Side-chain replacements in an antibody Fv against a Dolosigranulum pigrum DUF1828 protein

The target was the DUF1828 domain-containing protein of Dolosigranulum pigrum: MTDEIISIRKLENTSPHFTVYELLTDRLNHINDHIVIYKVVNNQGQSYLEDDGWTLNELKMYGIKISGSVSERIYELLADHHVYRGFEQDNLYTGICSEDEIGDEVTSLLDVISSIYKEFLE

The starting Fv, numbered sequentially along each chain, was: VH: QVQLVQSGAEVKKPGASVKVSCKASGYTFTSYRINWMRQAPGQGLEWMGWINPKSGKTTYADKFQGRVTFTLDTSISTAYMELSRLRSDDTAVYYCARSHRSPTFFDYWGQGTLVTVSS VL: DVVMTQSPLSLPVTLGQPASISCRSSQSLLFIDGNNYLHWYLQKPGQSPQLLIYLASRRASGVPDRFSGSGSGTDFTLKISRVEAEDVGVYYCMQSFQEPLTFGQGTKLEIK

Predicted complex (target, then binder):
């Protein structure tokens, strides 16, 4: 567990092809709730991190359309942090992470989530 | 402007060592891995491994394990590749390229350094 | 090791005509995040390689839209809709699904 992870919970009833861990972090969002991210692990032990779509859907809940200059700005933030946007689910995710470097990927994902909240919701 | 500038061409004899430098500019050096590839004359590309400038961690492809060493001087944003016990089939152009941790792809490459090993 | 096989190895093309290059991997490059860890590079004569396409289908910054990538799993294609003189060079696919990172043998594109 990295310095930024308060707790880890294995989620039940996900898939025969992967296991999902919920990571409660010490980072706070725009309303002072703890940011939650997920570690998804395949049957071969390879993993990635994602936000399950919470970040971009929060923007949409506040009436922010992810198009034009907003979309361009979000793309820039994601690229700066090596984080990607899912085509259909609007989730933010990393690429394949090794276990010994997963802490840096946690930091990258949390940094971009925090930057998006700060720039668009604060 | 992201730029990777490598040291000049080298001519070496079998059994010697060579050290190639790769100086980075235009980005935060510690945010990206430096990967090393080589390309023998008329041949394709071969990945040799990477170094992470943030942690100093290295990975070497098995073929080069024991003969190659990656090092850094972060004060001048420079990575080094040293290949020892050179053989004539080590004659190649050696490239550095940056990548982020994952997914690994090489968005900027150095200009290449020709190392010629001949008796 | 993941073996990457390109075809054709030599590709003469008439200016203005389309070109297509195939890349096949010895195992699936599709990860549970939905991405294929397959990338395309162009090495122009006398130059270092440059990134064209990453994650199978995403164009790198500054790459013209006449370049497109497609495919999934083990079978991937790079297409050039209208070949221009500056497209001459050797095209490589590369996988980063697992280490060691491996390249295809290259496809030399020439204007006939």
């Amino acid at each position: 567990m990295t310095d930024e992870i308060i707790s880890i919970r294995k989620l039940e009833n996900t898939s025969p092809h992967f296991t999902v861990y919920e990571l409660l972090t010490d980072r706070l969002n725009h309303i002072n709730d703890h940011i939650v991210i997920y570690k998804v692990v395949n049957n071969q032990g390879q993993s990635y991190l994602e936000d399950d779509g919470w970040t971009l859907n929060e923007l949409k809940m506040y009436g922010i359309k992810i198009s034009g200059s907003v979309s361009e700005r979000i793309y820039e933030l994601l690229a700066d942090h090596h984080v990607y946007r899912g085509f259909e689910q609007d989730n933010l995710y990393t690429g394949i992470c090794s276990e010994d470097e997963i802490g840096d990927e946690v930091t990258s994902l949390l940094d971009v989530i925090s930057s998006i909240y700060k720039e668009f919701l604060e | 402007q992201v730029q990777l500038v490598q040291s000049g061409a080298e001519v070496k004899k079998p059994g010697a060592s060579v050290k190639v430098s790769c100086k980075a500019s235009g980005y935060t050096f510690t945010s990206y891995r430096i990967n090393w590839m080589r390309q023998a004359p008329g041949q394709g590309l071969e990945w040799m491994g990477w170094i992470n400038p943030k942690s100093g961690k290295t990975t070497y492809a098995d073929k080069f394990q024991g003969r190659v060493t990656f090092t850094l001087d972060t004060s001048i944003s420079t990575a080094y590749m040293e290949l020892s016990r050179l053989r004539s089939d080590d004659t190649a152009v050696y490239y550095c390229a940056r990548s982020h941790r994952s997914p690994t792809f090489f968005d900027y490459w150095g200009q290449g350094t020709l190392v010629t090993v001949s008796s | 090791d993941v073996v990457m096989t390109q075809s054709p190895l030599s590709l003469p093309v008439t200016l203005g005509q389309p070109a297509s290059i195939s890349c096949r991997s010895s195992q699936s490059l599709l990860f549970i995040d939905g991405n294929n860890y397959l990338h395309w590079y162009l090495q122009k004569p006398g130059q270092s390689p440059q990134l064209l396409i990453y994650l199978a289908s995403r164009r790198a910054s500054g790459v013209p839209d006449r370049f497109s990538g497609s495919g999934s799993g083990t079978d991937f294609t790079l297409k050039i809709s209208r070949v221009e003189a500056e497209d001459v060079g050797v095209y490589y696919c590369m996988q980063s699904f697992q280490e060691p990172l491996t390249f295809g043998q290259g496809t030399k594109l020439e204007i006939k």

All structures and binding outcomes here were computed from modelled interfaces, and none was measured.

The first candidate paired heavy p.Arg33Gly with light p.Asp33Ser and was predicted to bind far more loosely than the start, which remained the working design. Heavy Arg33 had formed a salt bridge with target Glu101, and light Asp33 had rested against target Tyr48 and Tyr93. The candidate could not be placed reliably on the target. Glycine cannot form that salt bridge, a plausible cost, but the two replacements were not separated.

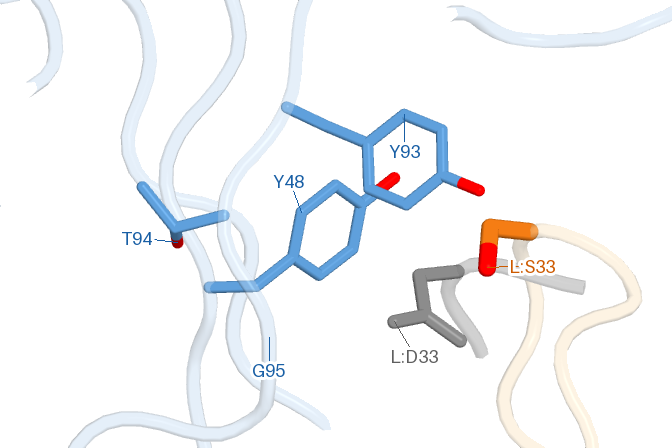
Light p.Asp33Ser is overlaid on the earlier pose, with the old side chain gray, the new one orange, and target residues including Tyr48 and Tyr93 blue. Only one of the repeated predictions is pictured each time, with dashes for its possible hydrogen bonds; the description keeps to bonds found in a majority of the models.

Heavy p.Ser31Gln made the modelled binder neither noticeably more nor less sticky toward the target. Serine at this CDR-H1 position only grazed target His82, and the longer glutamine did the same. Elsewhere, heavy Lys57 gained packing against target Asp100, while light Asn35 lost its packing against target Tyr93. Extra reach seemed to offer little here, and serine stayed.

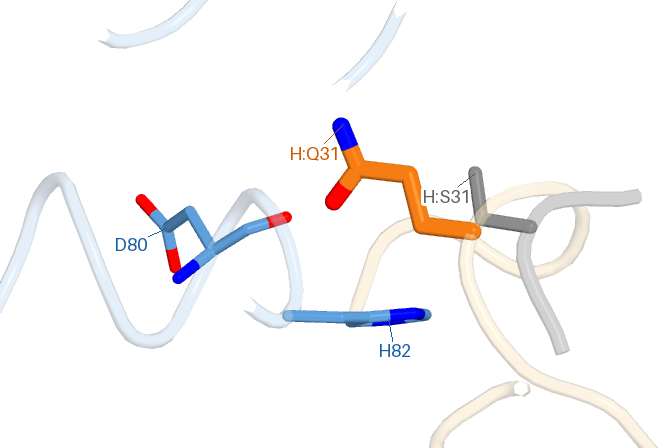
Heavy p.Ser31Gln is shown with target Asp80 and His82.

Heavy p.Thr104Arg, when placed in the working design, shifted predicted binding favorably. Neither threonine nor arginine held a steady target contact at this CDR-H3 position. Heavy Lys57 gained packing against target Asp100 and heavy Pro103 lost it against target Gly95, which did not clearly explain the gain. Added positive charge may have suited the acidic surface around target Glu101. The arginine was carried forward.

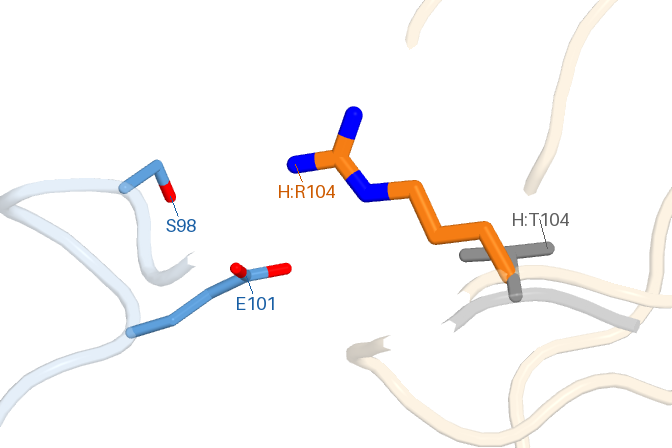
Heavy p.Thr104Arg is shown with target Ser98 and Glu101.

When heavy p.His100Tyr and heavy p.Arg104Ser were introduced together, computed binding was greatly weakened. Like the histidine, heavy Tyr100 lay against target His82, and it added a hydrogen bond to target Ser108. Neither residue at heavy 104 touched the target steadily, so the contacts did not account for the drop. Either the bulkier ring or the lost charge could have mattered, and neither replacement was kept.

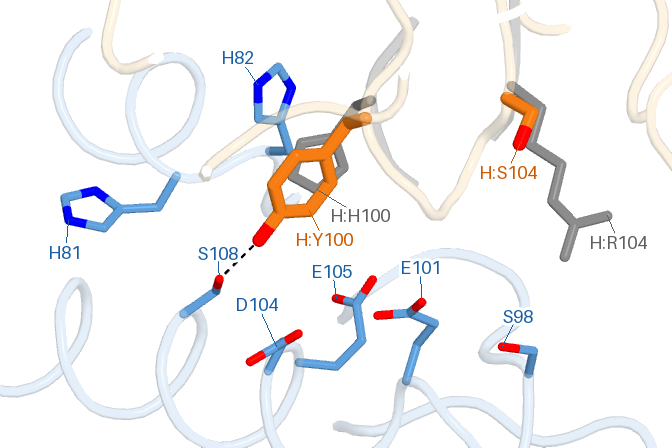
Heavy p.His100Tyr and p.Arg104Ser appear with target His82, Ser98, Glu101 and Ser108.

The candidate carrying light p.Asp33Leu and light p.Tyr37Lys was predicted to be a much weaker binder than the working design. In CDR-L1, Asp33 had lain against target Tyr48 and Tyr93, while light Tyr37 had pressed on target Ile96 and hydrogen-bonded to its backbone. No dependable bound arrangement emerged. A flexible, charged lysine was probably a poor substitute for that ring, though the leucine may also have contributed. Both were dropped.

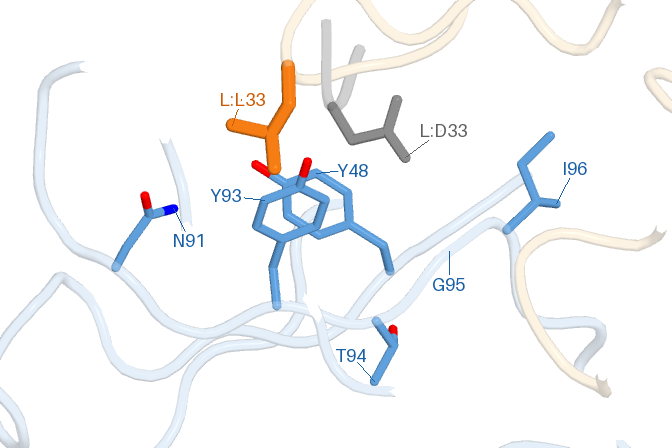
Light p.Asp33Leu is overlaid on the earlier pose beside target Tyr48, Tyr93 and Ile96.

Light p.Phe31Trp was flagged by the prediction as probably far looser than the working design. This CDR-L1 phenylalanine had nestled among target Asn42, Gln46, Ser47, Tyr48 and Ile96, a patch made mostly of strand residues. With tryptophan, the binder's position was too uncertain to assign contacts. Aromatic character alone was apparently not enough, perhaps because the larger ring did not fit. Phenylalanine was retained.

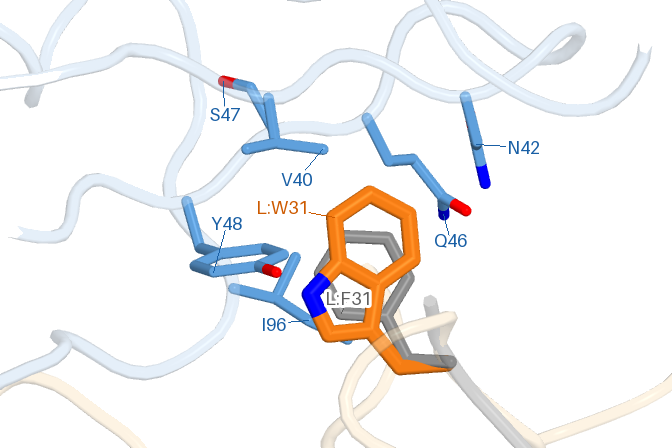
Light p.Phe31Trp is shown among target Asn42, Gln46, Ser47, Tyr48 and Ile96.

Heavy p.Arg101Gly with light p.Phe97Trp rendered the modelled binder much less sticky. Heavy Arg101 had engaged a target helix, lying against Asp104, forming a salt bridge with Glu105 and hydrogen-bonding to Ser108. Glycine merely brushed target Ile96, Glu101 and Glu105. Light Trp97 preserved the packing and backbone hydrogen bond with target Gln46 and also reached target Gln44. Heavy Ser102 and light Tyr37 gained contacts around target Gly95 as well. The lost arginine therefore looked the likelier cause, although it was not tested alone, and the pair was discarded.

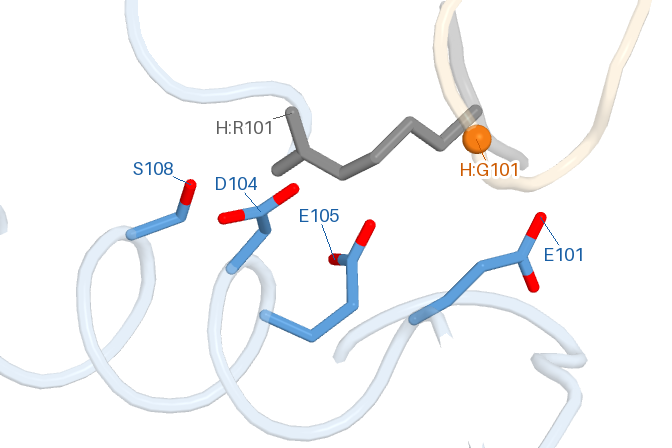
Heavy p.Arg101Gly is shown with target Glu101, Asp104, Glu105 and Ser108.

Light p.Phe31Gly and light p.Tyr37Asp, placed in the working design, shifted predicted binding sharply for the worse. Both original rings had leaned on target Ile96, with light Phe31 also covering the patch around target Tyr48 and light Tyr37 bonding to the target backbone. The candidate gave no trustworthy complex. Glycine and a short, charged aspartate presumably could not supply that nonpolar surface, and neither was adopted.

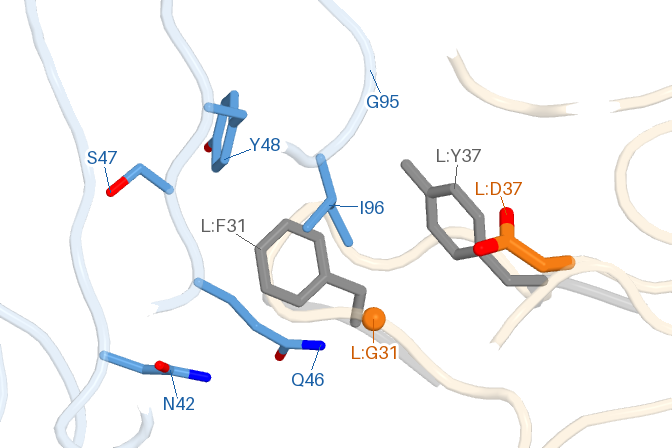
Light p.Phe31Gly and p.Tyr37Asp appear with target Gln46, Tyr48, Gly95 and Ile96.

When heavy p.Arg104Asn and light p.Phe31Leu were introduced, predicted binding fell steeply. Heavy Arg104 had lacked a steady contact, whereas light Phe31 had spanned the strand patch and target Ile96. The new contacts could not be established. Leucine is hydrophobic but lacks a flat ring, and asparagine removed a positive charge, so either could have been responsible. The working design stood.

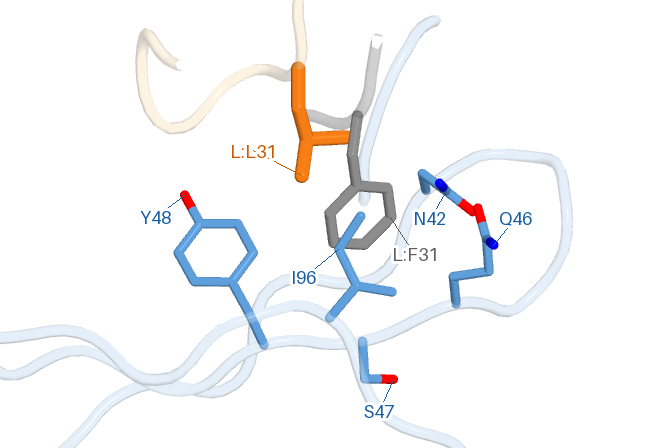
Light p.Phe31Leu is shown with target Asn42, Gln46, Ser47, Tyr48 and Ile96.

As a variant of the working design, light p.Phe31Met was computed to be a far weaker binder. No reliable placement showed whether methionine could reproduce the ring's packing around target Tyr48 and Ile96. Since tryptophan alone had also fared badly, the site appeared to prefer the particular size and shape of phenylalanine over hydrophobicity in general. Methionine was set aside.

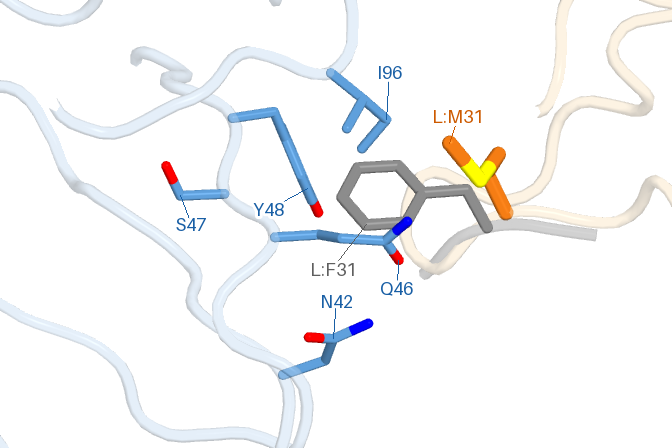
Light p.Phe31Met is drawn beside target Asn42, Gln46, Ser47, Tyr48 and Ile96.

Light p.Ser96Thr with light p.Phe97Leu was flagged as probably tighter in the prediction. In CDR-L3, position 96 had no lasting target contact before or after. Light Leu97 gave up the ring's packing against target Gln46 but kept the hydrogen bond to it, which came from the binder's backbone and needed no ring. The new contacts arose on the heavy chain: Arg33 hydrogen-bonded to target Ser98, Asn52 did so to target Glu101, and Arg104 settled against target Ile96. This suggested an indirect adjustment of the neighboring loops, attributable to neither replacement alone. Both joined the working design.

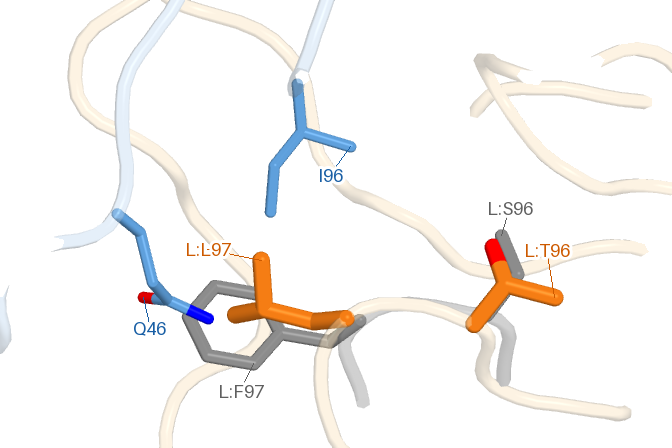
Light p.Phe97Leu and p.Ser96Thr appear with target Gln46 and Ile96.

Heavy p.Ser102Asn with light p.Ile32Asp left the modelled binder far less sticky. Heavy Ser102 had fitted against target Gly95 and Ile96, hydrogen-bonding to the latter's backbone. Light Ile32 had lain along target Val40, Val41, Asn42 and Tyr48. No credible bound structure was obtained. Asparagine may have crowded the close approach to the loop, or aspartate may have put charge on a largely nonpolar patch. Neither was carried forward.

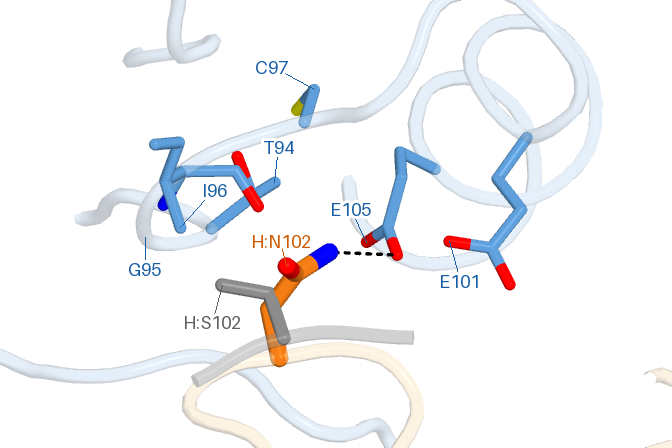
Heavy p.Ser102Asn is shown with target Gly95, Ile96, Cys97 and Glu105.

Heavy p.His100Asn and heavy p.Phe106Leu, placed together in the working design, moved predicted binding in a favorable direction. Heavy 100 traded packing against target His82 for a hydrogen bond to target Tyr84, a good partner for a small amide. Heavy 106 had no steady contact with either side chain. Heavy Arg33 gained a salt bridge and heavy Asn52 a hydrogen bond, both with target Asp100, and the backbone of heavy Ser102 bonded to target Tyr84. The smaller residues may have let CDR-H3 seat better, though their separate contributions were unknown. Both were kept.

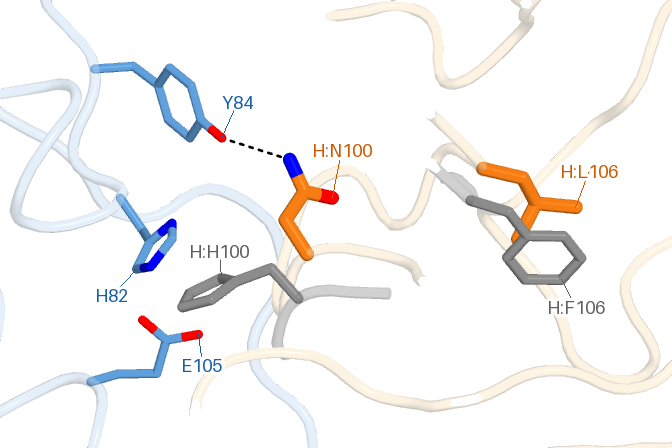
Heavy p.His100Asn and p.Phe106Leu appear with target His82, Tyr84 and Glu105.

When heavy p.Arg104Ser was introduced alone, computed binding was severely weakened. By this stage the arginine lay against target Ile96 and hydrogen-bonded to target Ser98, whereas serine held no steady contact. Heavy Arg33 also lost its links to target Ser98 and Asp100, and heavy Asn52 lost its bond to that aspartate. A new hydrogen bond from light Arg58 to target Tyr93 did not compensate. The long arginine seemed to support the surrounding polar network, and it stayed.

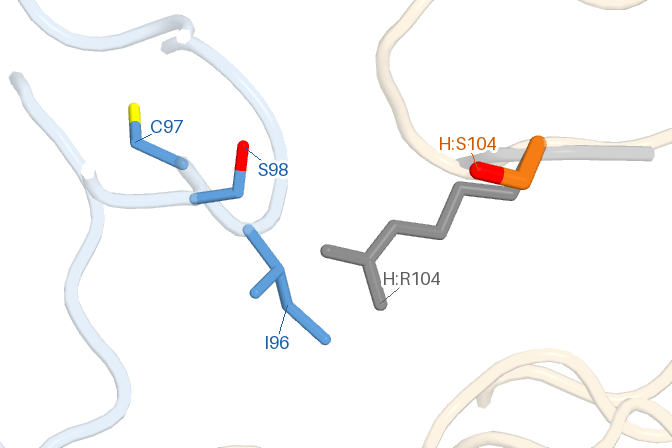
Heavy p.Arg104Ser is shown with target Ile96, Cys97 and Ser98.

The candidate combining heavy p.Arg101Lys and light p.Phe31Thr was expected to be a much weaker binder. Heavy Arg101 had contacted target Glu101, Asp104, Glu105 and Ser108, and light Phe31 had covered target Gln46, Ser47, Tyr48 and Ile96. The new complex was too uncertain to interpret. Lysine kept the charge without arginine's broad hydrogen-bonding head, but the earlier sensitivity of light 31 made threonine at least as suspect. The working design was unchanged.

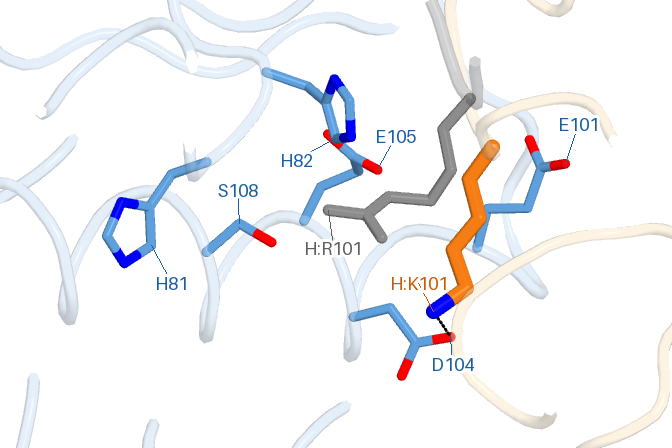
Heavy p.Arg101Lys is shown with target Glu101, Asp104, Glu105 and Ser108.

Heavy p.Arg33Tyr with heavy p.Arg104Lys was predicted to be far looser than the working design. Heavy Arg33 had hydrogen-bonded to target Ser98 and formed salt bridges with target Asp100 and Glu101, while tyrosine only touched and hydrogen-bonded to that glutamate. Heavy Lys104 formed a salt bridge with it too, in place of arginine's contacts with target Ile96 and Ser98. Heavy Asn52 lost its bonds to both acids, and heavy Arg101 lost its packing against target Glu101. Converging on one glutamate seemed a poor exchange for engaging the wider loop, and the pair was rejected.

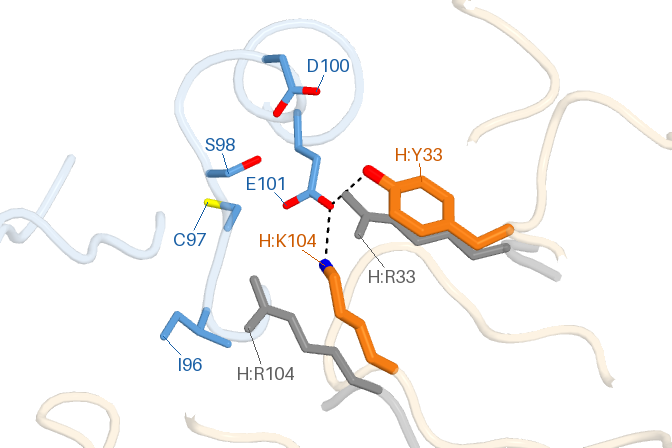
Heavy p.Arg33Tyr and p.Arg104Lys appear with target Ile96, Ser98, Asp100 and Glu101.

The best design overall carried heavy p.His100Asn, p.Thr104Arg and p.Phe106Leu with light p.Ser96Thr and p.Phe97Leu. It was predicted to bind far better than the start, with a confidently modelled interface.

Its sequence was: VH: QVQLVQSGAEVKKPGASVKVSCKASGYTFTSYRINWMRQAPGQGLEWMGWINPKSGKTTYADKFQGRVTFTLDTSISTAYMELSRLRSDDTAVYYCARSNRSPRFLDYWGQGTLVTVSS VL: DVVMTQSPLSLPVTLGQPASISCRSSQSLLFIDGNNYLHWYLQKPGQSPQLLIYLASRRASGVPDRFSGSGSGTDFTLKISRVEAEDVGVYYCMQTLQEPLTFGQGTKLEIK

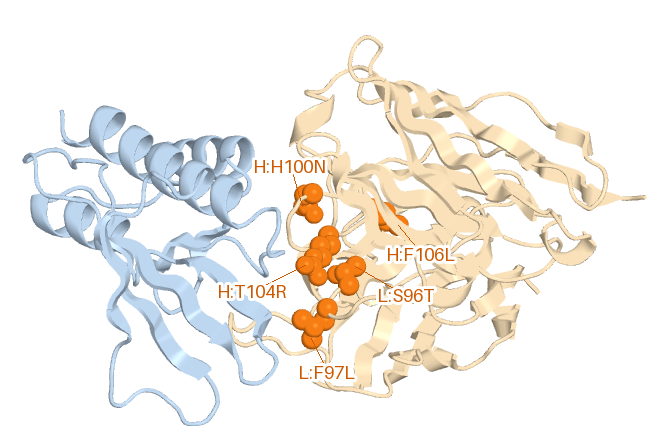
The whole final complex shows the target in pale blue, the binder in pale orange, and side chains differing from the start as orange spheres.

The predictions favored positive heavy-chain residues facing the target's acidic loop and helix: Arg33 at target Asp100 and Glu101, Lys54 at target Asp104, Arg101 at target Glu105, and Arg104 along target Ile96 and Ser98. Of these, only heavy Arg104 was supported by single replacements. The preferred models also had small polar residues at heavy 52, 100 and 102, bonding to the target's acidic loop, Tyr84 and Ile96 backbone.

On the light chain, the predictions favored Phe31 most clearly, alongside nonpolar Ile32 on the target strands and Tyr37 at target Ile96. Light Thr96 with Leu97, and heavy Asn100 with Leu106, were favored as pairs. What they advised against was replacing light Phe31, even with another hydrophobic residue, or shortening heavy Arg104 to serine. Giving up heavy Arg33 or Arg101, or putting charge at light 32 or 37, also looked unfavorable, though each was seen only in combination.